Researcher: The target is an RNA ligase domain-containing protein from bacteria.

Target sequence: MTYHKIQTMFKRDKEDAMIIGDWTDPVFKYLQNNLWKCTEKINGTNIRIEITPTPPSIPDLPCKVKFDGRTDNANLPARLVNWMISHFLYPQMLIDLAEKFPDGVTLYGEGCGAGISKGGGNYGPDQTFILFDVRVGDWWLQREAVNNVAETLGLRHVQVVGDFTLHEAIELVKKGFQSEFGDFFAEGLVAEPVVPMFNRKGERIITKIKTRDFKNVVTSK

Starting nanobody: QVQLQESGGGLVQPGGSLRLSCAASGRTSGIIEDSWFRQAPGKEREFVAVARFNDDRTFYADSVQGRFTVSRDDAKNTVYLQMNSLKPEDTAVYYCAIILQVSKHYFEMYWGQGTQVTVSS

The two are predicted to dock like this:
């Protein structure tokens, strides 16, 4: 149910400098030459929308919807919650979701916009939700399926920037790149292997890197 | 728990009027939205109207706009659907539904049992 915390690619020293070449997880080092599907990292707050549908033919059973942050019972901005109520708690939306996902679905996205984080106004003056992952039971949908869910539900979704090796992704973020969401440089990238891979605990292999990580760097020996 | 009971359905001639009621009982504090749906035999359930309590907005399906009106009696925990200028294509079972805010970020949707509306000459 909770979204796994995404580790950054490199460790930091005691001066909070990113240590280029000191991989946070050995799996990133092992897979650095594989292709990773990279999406734009949104600067905002992690949001979960948990939907446990009740079929309309069973009138006394509730259709359950919960909005949460990265952790259970996180405090969410009031304007963002109001936006989510207006857009997700629309009755036809809930009926459509119940038909598509009869056993339930969790939508993961970034709450963003003015007032959510520093620079959040770059994504727009209103607070909104941008989808980046979908979970059905124990299954994470792949990127194209996530994008299809977003399009079907009229939701904005993260854009694929490209398929890169980790070195290529690092260089792109270091130089900076135009956001798909406006006239500003993107926060960074989130990367997952093009071929889905899991660690021994069954957790997805996924990492991130931000433009501001390069403000203070050292190189591993 | 919230329980919903629709009433007011029946047989009516084209051009006639009916008023449906949806009475809520049980834990009714925290209702943020009341809505009406309908389902004709062999068809999917479709949206008819919604009243939102947090901003006093109402929305109607295009097929009923101008003919149907949602209203609320807070003292009775009852929502009404006034249906005017009824047409044979309005024939359906009408269901009310609510969205209940159970806690800060947790919401439940409840359905009523339905009431039959038949529009025929």
């Amino acid at each position: 149910m909770t979204y796994h915390k995404i580790q950054t690619m490199f460790k930091r020293d005691k001066e909070d400098a990113m240590i280029i070449g000191d991989w946070t997880d050995p799996v990133f080092k092992y897979l650095q030459n594989n292709l990773w599907k990279c999406t734009e990292k949104i600067n905002g707050t992690n949001i979960r929308i948990e939907i446990t549908p009740t079929p309309p033919s069973i009138p006394d059973l509730p259709c359950k919807v919960k909005f949460d942050g990265r952790t259970d019972n996180a405090n969410l901005p009031a304007r963002l919650v109001n936006w989510m109520i207006s857009h997700f708690l629309y009755p036809q939306m809930l009926i459509d979701l119940a038909e598509k996902f009869p056993d339930g679905v969790t939508l993961y996205g970034e709450g963003c916009g003015a007032g959510i984080s520093k620079g959040g106004g770059n994504y727009g003056p209103d607070q909104t939700f941008i989808l980046f992952d979908v979970r059905v039971g124990d299954w994470w949908l792949q990127r194209e399926a996530v994008n299809n869910v977003a399009e079907t539900l009229g939701l904005r979704h993260v854009q694929v920037v490209g398929d890169f090796t980790l070195h290529e992704a690092i260089e792109l973020v270091k130089k900076g790149f135009q956001s798909e969401f406006g006239d500003f440089f993107a926060e960074g990238l989130v990367a997952e292997p093009v071929v889905p891979m899991f660690n021994r605990k069954g957790e997805r292999i996924i990492t991130k890197i931000k433009t501001r990580d390069f403000k203070n760097v050292v190189t591993s020996k | 728990q919230v329980q919903l009971q629709e009433s007011g359905g029946g047989l009516v001639q084209p051009g006639g009027s009916l008023r449906l009621s949806c009475a809520a009982s049980g834990r009714t504090s925290g209702i943020i939205e009341d809505s009406w749906f309908r389902q004709a035999p062999g068809k999917e359930r479709e949206f008819v109207a919604v009243a939102r309590f947090n901003d006093d907005r109402t929305f109607y399906a295009d097929s009923v706009q101008g003919r149907f009106t949602v209203s609320r009696d807070d003292a009775k925990n009852t929502v009404y659907l006034q249906m005017n200028s009824l047409k044979p294509e309005d024939t359906a079972v009408y269901y009310c539904a609510i969205i209940l805010q159970v806690s800060k970020h947790y919401f439940e949707m409840y359905w009523g049992q339905g009431t039959q509306v038949t529009v025929s000459s």

Where is the site?

Modeller: It spans a target strand, Cys63 to Phe67, and nearby helices and loops. Numbering is sequential along each chain, not by an antibody scheme. All structures and binding effects here are computed, not measured.

Researcher: Nanobody Ser35, in CDR1, touches target Pro91. Phe107, in CDR3, lies against target Phe67, Ile85 and Leu89 and shares a backbone hydrogen bond with Val65. Does S35A+F107Y improve or spoil binding?

Modeller: Neither, by prediction, so the start remains our baseline. Those contacts persist, and nanobody Ile99 gains target Pro91. Tyrosine probably fills the same space as phenylalanine.

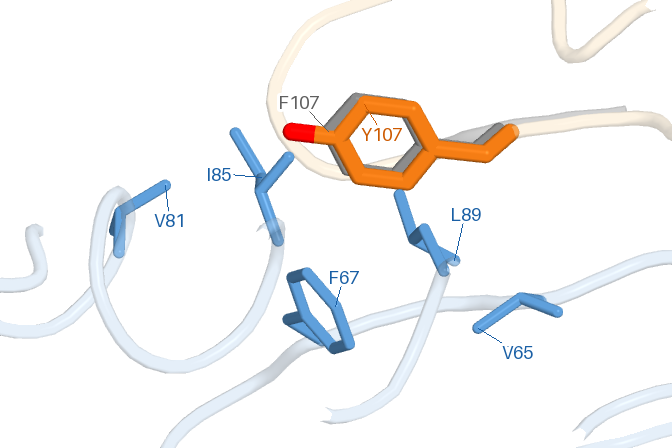
F107Y, old side chain gray and new orange, with target Phe67, Ile85 and Leu89 in blue. Dashes in these pictures mark polar contacts in a single prediction; some don't hold up in repeat predictions, and the text doesn't count them.

Researcher: Does F107N, at that same hydrophobic patch, outperform the baseline?

Modeller: No, it is predicted to do far worse, with no reliable pose. A small polar amide presumably cannot replace the ring's packing.

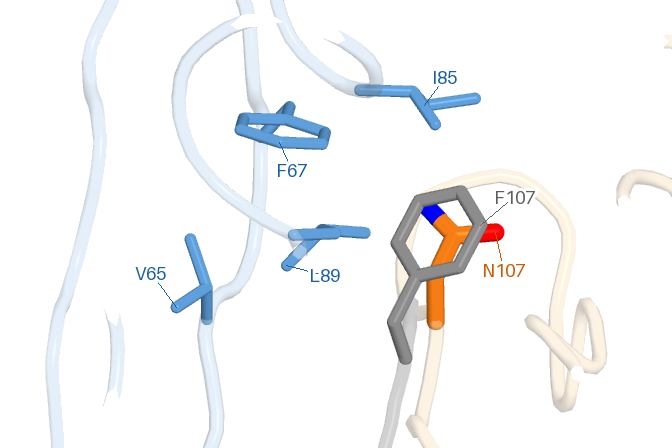
F107N with target Phe67, Ile85 and Leu89.

Researcher: CDR3's Tyr106 lies along target Lys64, Val65 and Lys66. Explain what Y106G does.

Modeller: It leaves predicted binding about unchanged. Glycine only grazes target Val65 and Lys66. Elsewhere, some packing on target Pro62 goes, while Pro91 and Gln92 gain contacts. This ring seems dispensable.

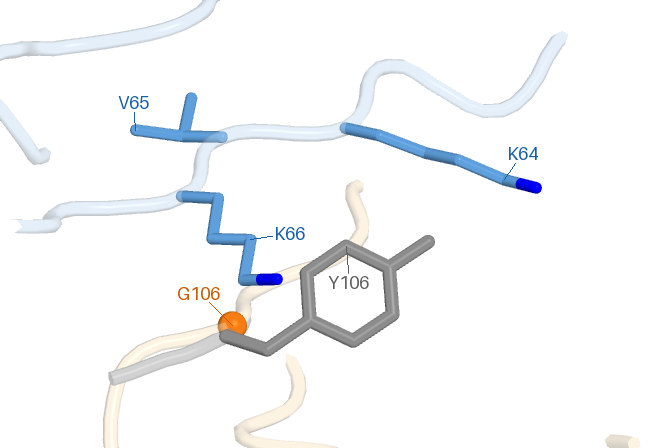
Y106G with target Lys64, Val65 and Lys66.

Researcher: CDR2's Arg52 hydrogen-bonds to the backbone of target Ser86. Does R52H help or hurt?

Modeller: It helps predicted binding and becomes the baseline. His52 has no stable target contact, and nanobody Lys104 loses its bond to target Asn75. Nanobody Glu44 no longer sits near target Glu99, which may ease repulsion, but the contacts offer no clear explanation.

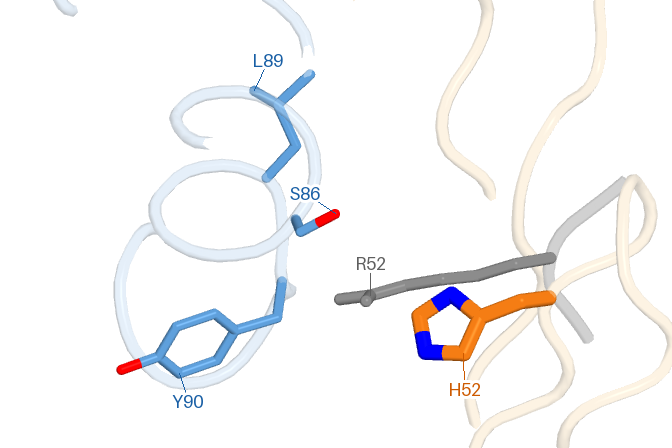
R52H with target Ser86, Leu89 and Tyr90.

Researcher: In CDR3, His105 touches target Phe67, Leu76 and Val81, while Met109 touches target Cys63, Pro91, Leu94 and Ile95. Does H105Y+M109L beat the baseline?

Modeller: Yes, in the predictions, and both mutations carry forward. The contacts remain, including backbone bonds to target Phe67 and Cys63. Tyr105 adds a hydrogen bond to target Leu76's backbone, and Leu109 reaches target Pro62. Either could account for the gain.

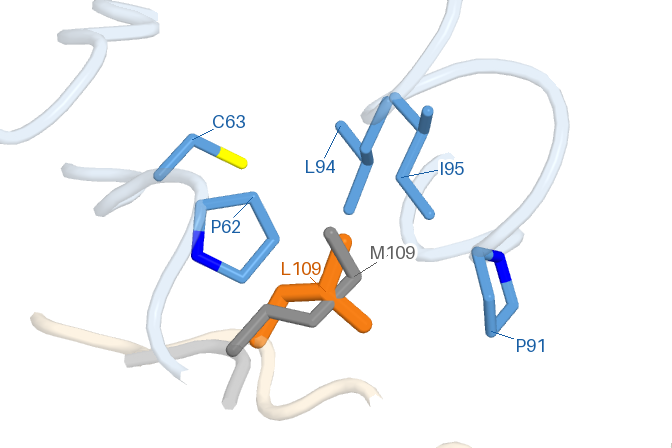
M109L with target Pro62, Cys63, Pro91 and Ile95.

Researcher: CDR3's Glu108 rests against target Leu61. What does E108I do?

Modeller: It severely impairs predicted binding, leaving no trustworthy pose. The old contact doesn't explain this, since isoleucine would ordinarily suit a leucine neighbour.

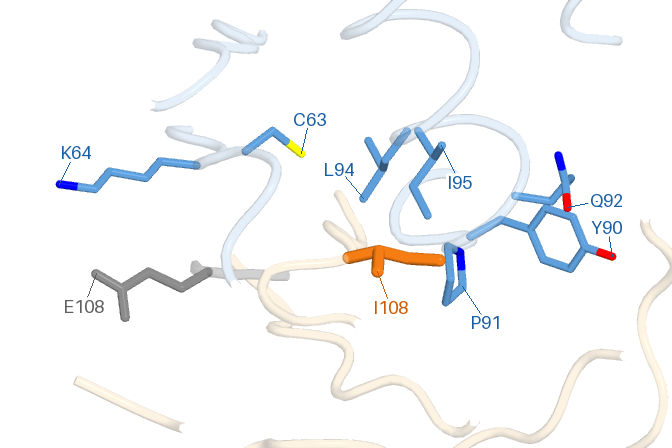
E108I overlaid on the baseline pose, with target Cys63, Lys64 and Pro91.

Researcher: Nanobody Tyr105 contacts target Phe67, Leu76 and Val81. Does Y105V improve or spoil binding?

Modeller: It is expected to spoil it. Valine keeps only target Phe67, probably lacking the reach for the others, although nanobody Lys104 now bonds to target Leu76's backbone.

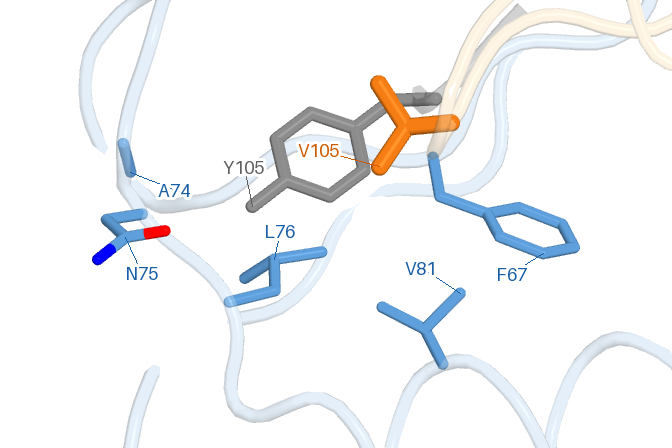
Y105V with target Phe67, Leu76 and Val81.

Researcher: Nanobody Phe107 still sits against target Phe67, Ile85 and Leu89. Does F107M outperform the baseline?

Modeller: No, modelled binding is far worse, and the pose is uncertain. With tyrosine tolerated but neither asparagine nor methionine, this patch seems to need an aromatic ring, beyond hydrophobicity alone.

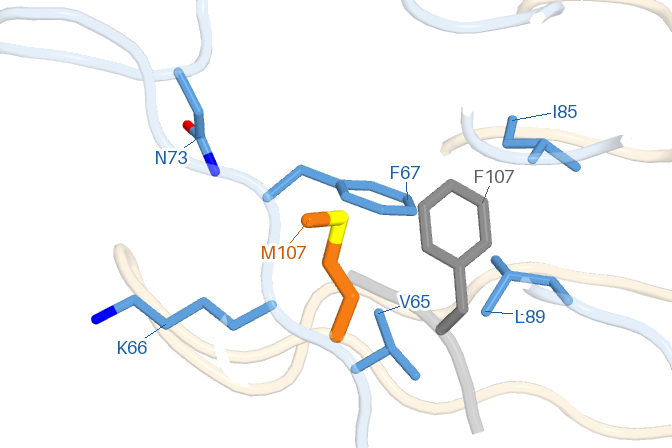
F107M with target Phe67, Ile85 and Leu89.

Researcher: CDR1's Glu33 just brushes target Leu89 and Pro91. Explain the effect of E33V.

Modeller: It enhances predicted binding and joins the baseline. Val33 packs against target Pro91, whose nonpolar ring probably suits it better than a carboxylate. Nanobody Ser35 also meets that proline, Val50 meets target Tyr90, and His52 hydrogen-bonds to target Ile85's backbone.

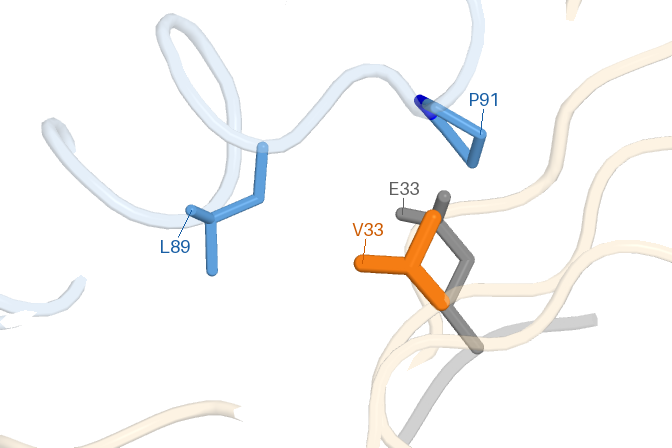
E33V with target Leu89 and Pro91.

Researcher: Nanobody Leu109 nestles among target Pro62, Cys63, Pro91 and Ile95. Does L109Y help or hurt?

Modeller: It hurts predicted binding badly. Tyrosine keeps target Cys63 and Pro91 but loses Pro62 and Ile95. Packing on target Leu61 and Gln92 also goes, though nanobody Arg57 gains a bond to target Ser86. The ring may be too bulky.

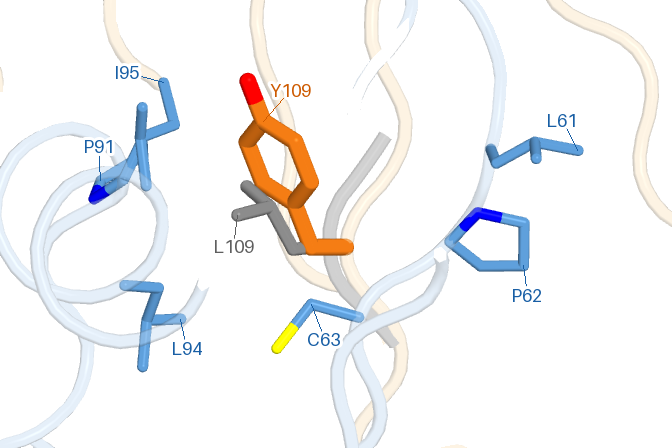
L109Y with target Pro62, Cys63, Pro91 and Ile95.

Researcher: CDR3's Gln101 makes only glancing contact with target Ile85. Does Q101F beat the baseline?

Modeller: No, it is predicted to underperform. The ring finds no lasting contact, and nanobody Asn54 loses a hydrogen bond to target Asn82, so the cost may be indirect.

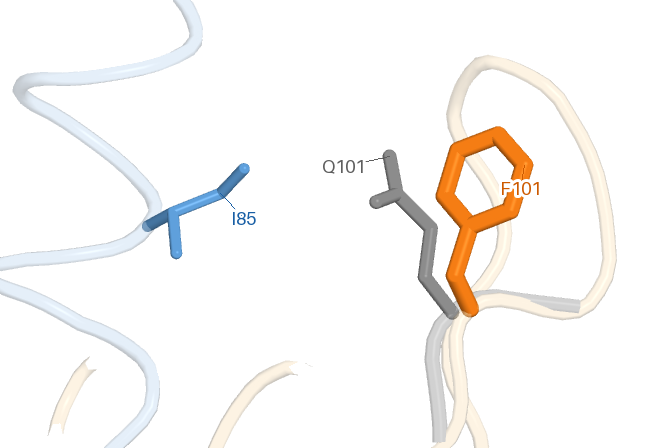
Q101F with target Ile85.

Researcher: Nanobody Tyr105 bonds to target Leu76, and Leu109 sits by target Pro91 and Ile95. What does Y105F+L109H do?

Modeller: It greatly impairs computed binding. Phe105 loses that bond and its packing against target Phe67, while His109 keeps leucine's contacts. The missing hydroxyl, a polar ring in hydrophobic surroundings, or both could be responsible.

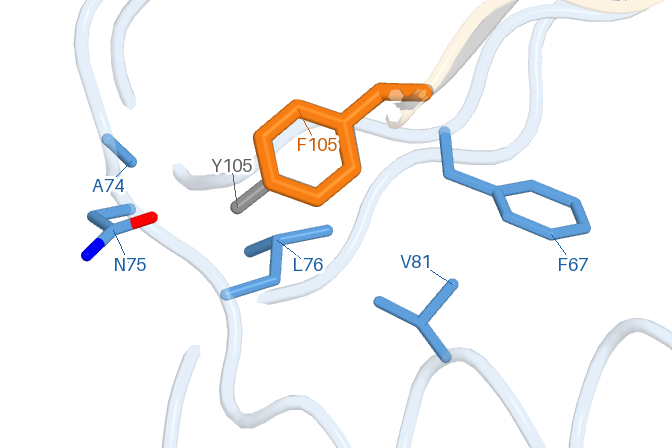
Y105F with target Phe67, Leu76 and Val81.

Researcher: In that same hollow around nanobody Leu109, does L109V improve or spoil binding?

Modeller: It seems to do neither in the predictions, so leucine stays. Valine trades target Pro62 for Leu94. Nanobody Tyr106 gains a bond to target Lys64, while framework Phe37 loses target Pro91. A smaller aliphatic group apparently fits too.

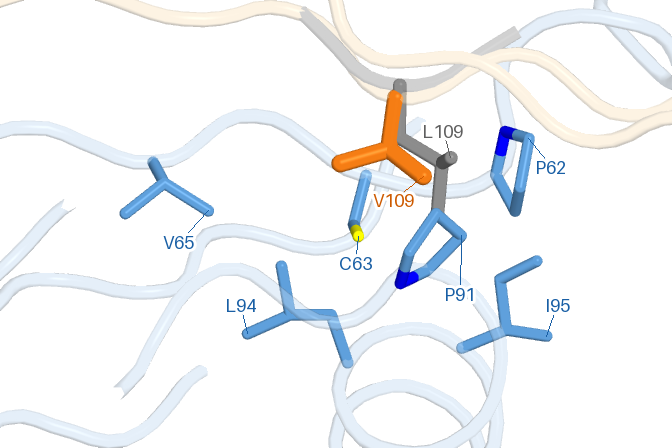
L109V with target Pro62, Pro91, Leu94 and Ile95.

Researcher: CDR3's Ile99 lies against target Leu89 and Pro91. Does I99S outperform the baseline?

Modeller: No, predicted binding is weaker. Serine keeps target Leu89, but both it and nanobody Ala97 lose target Pro91, and some packing on target Ile85 and Pro62 goes. Serine is probably too small and polar for this surface.

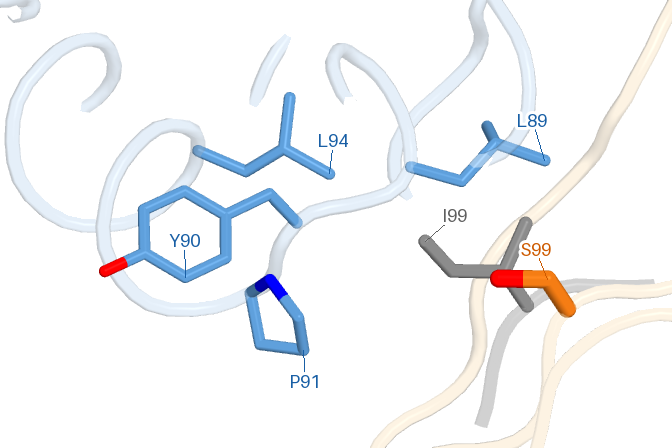
I99S with target Leu89 and Pro91.

Researcher: CDR2's Arg57 hydrogen-bonds to target His87. Explain what R57K does.

Modeller: It leaves modelled binding essentially unchanged. Lysine holds no steady contact, suggesting that the bond contributes little.

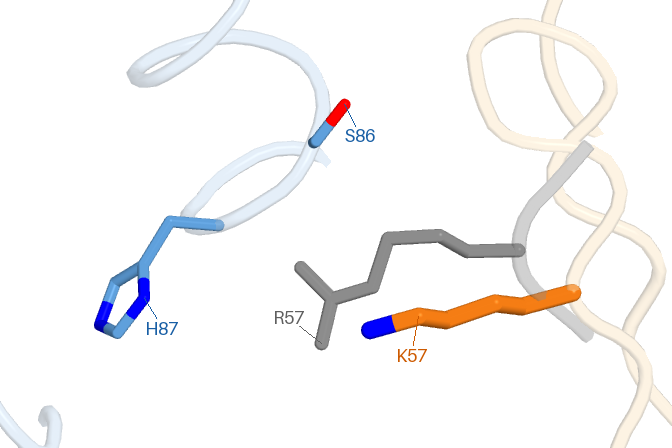
R57K with target Ser86 and His87.

Researcher: Does R57Y, replacing that same partner of target His87, help or hurt?

Modeller: Neither, as predicted, so arginine stays. Tyrosine only skims target Tyr90, and the positive charge seems unnecessary.

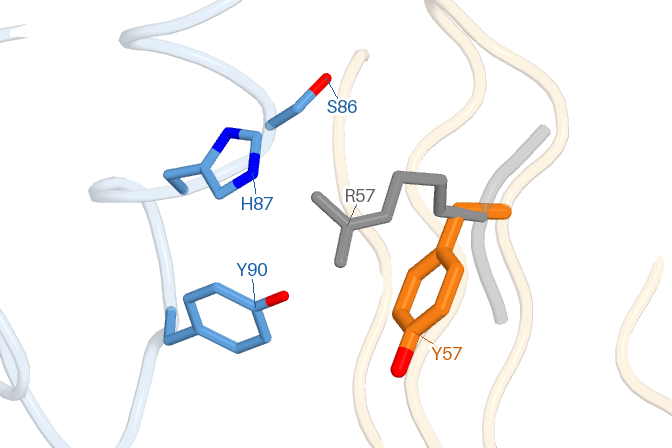
R57Y with target Ser86, His87 and Tyr90.

Researcher: Which design is best overall?

Modeller: E33V+R52H+H105Y+M109L, which has a confidently modelled interface and is predicted to bind far better than the start.

Final sequence: QVQLQESGGGLVQPGGSLRLSCAASGRTSGIIVDSWFRQAPGKEREFVAVAHFNDDRTFYADSVQGRFTVSRDDAKNTVYLQMNSLKPEDTAVYYCAIILQVSKYYFELYWGQGTQVTVSS

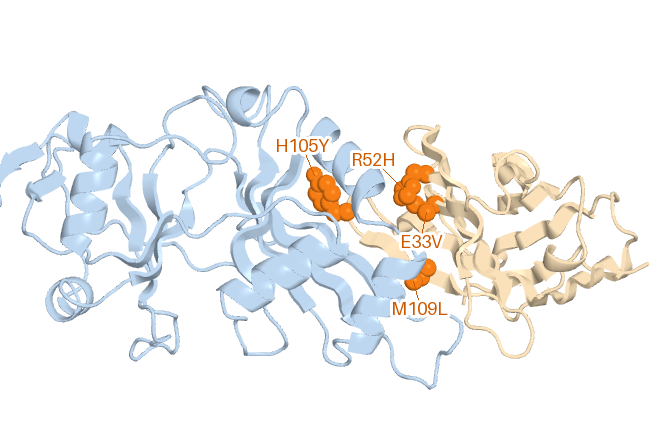
The final complex, target pale blue and nanobody pale orange, with the mutated side chains as orange spheres.

Researcher: What does this target want from a binder?

Modeller: The predictions favor a CDR3 that pairs with the target strand, the backbones of nanobody positions 105, 107 and 109 bonding to target Phe67, Val65 and Cys63 respectively. For side chains, they favor tyrosine at 105, reaching target Leu76, an aromatic ring at 107, and a compact aliphatic residue such as leucine or valine at 109.

They also favor nonpolar cover for target Pro91, supplied by nanobody Val33, Phe37 and Ile99. CDR2 adds hydrogen bonds around target Asn82 to Leu89, with histidine preferred over arginine at 52. Nanobody positions 57 and 106 look tolerant.

On the nanobody, the predictions argue against losing the ring at 107, shortening 105 to valine, putting serine at 99 or placing tyrosine, and possibly histidine, at 109. Extra hydrophobicity is no general remedy: Gln101 and Glu108 are both favored over their nonpolar replacements.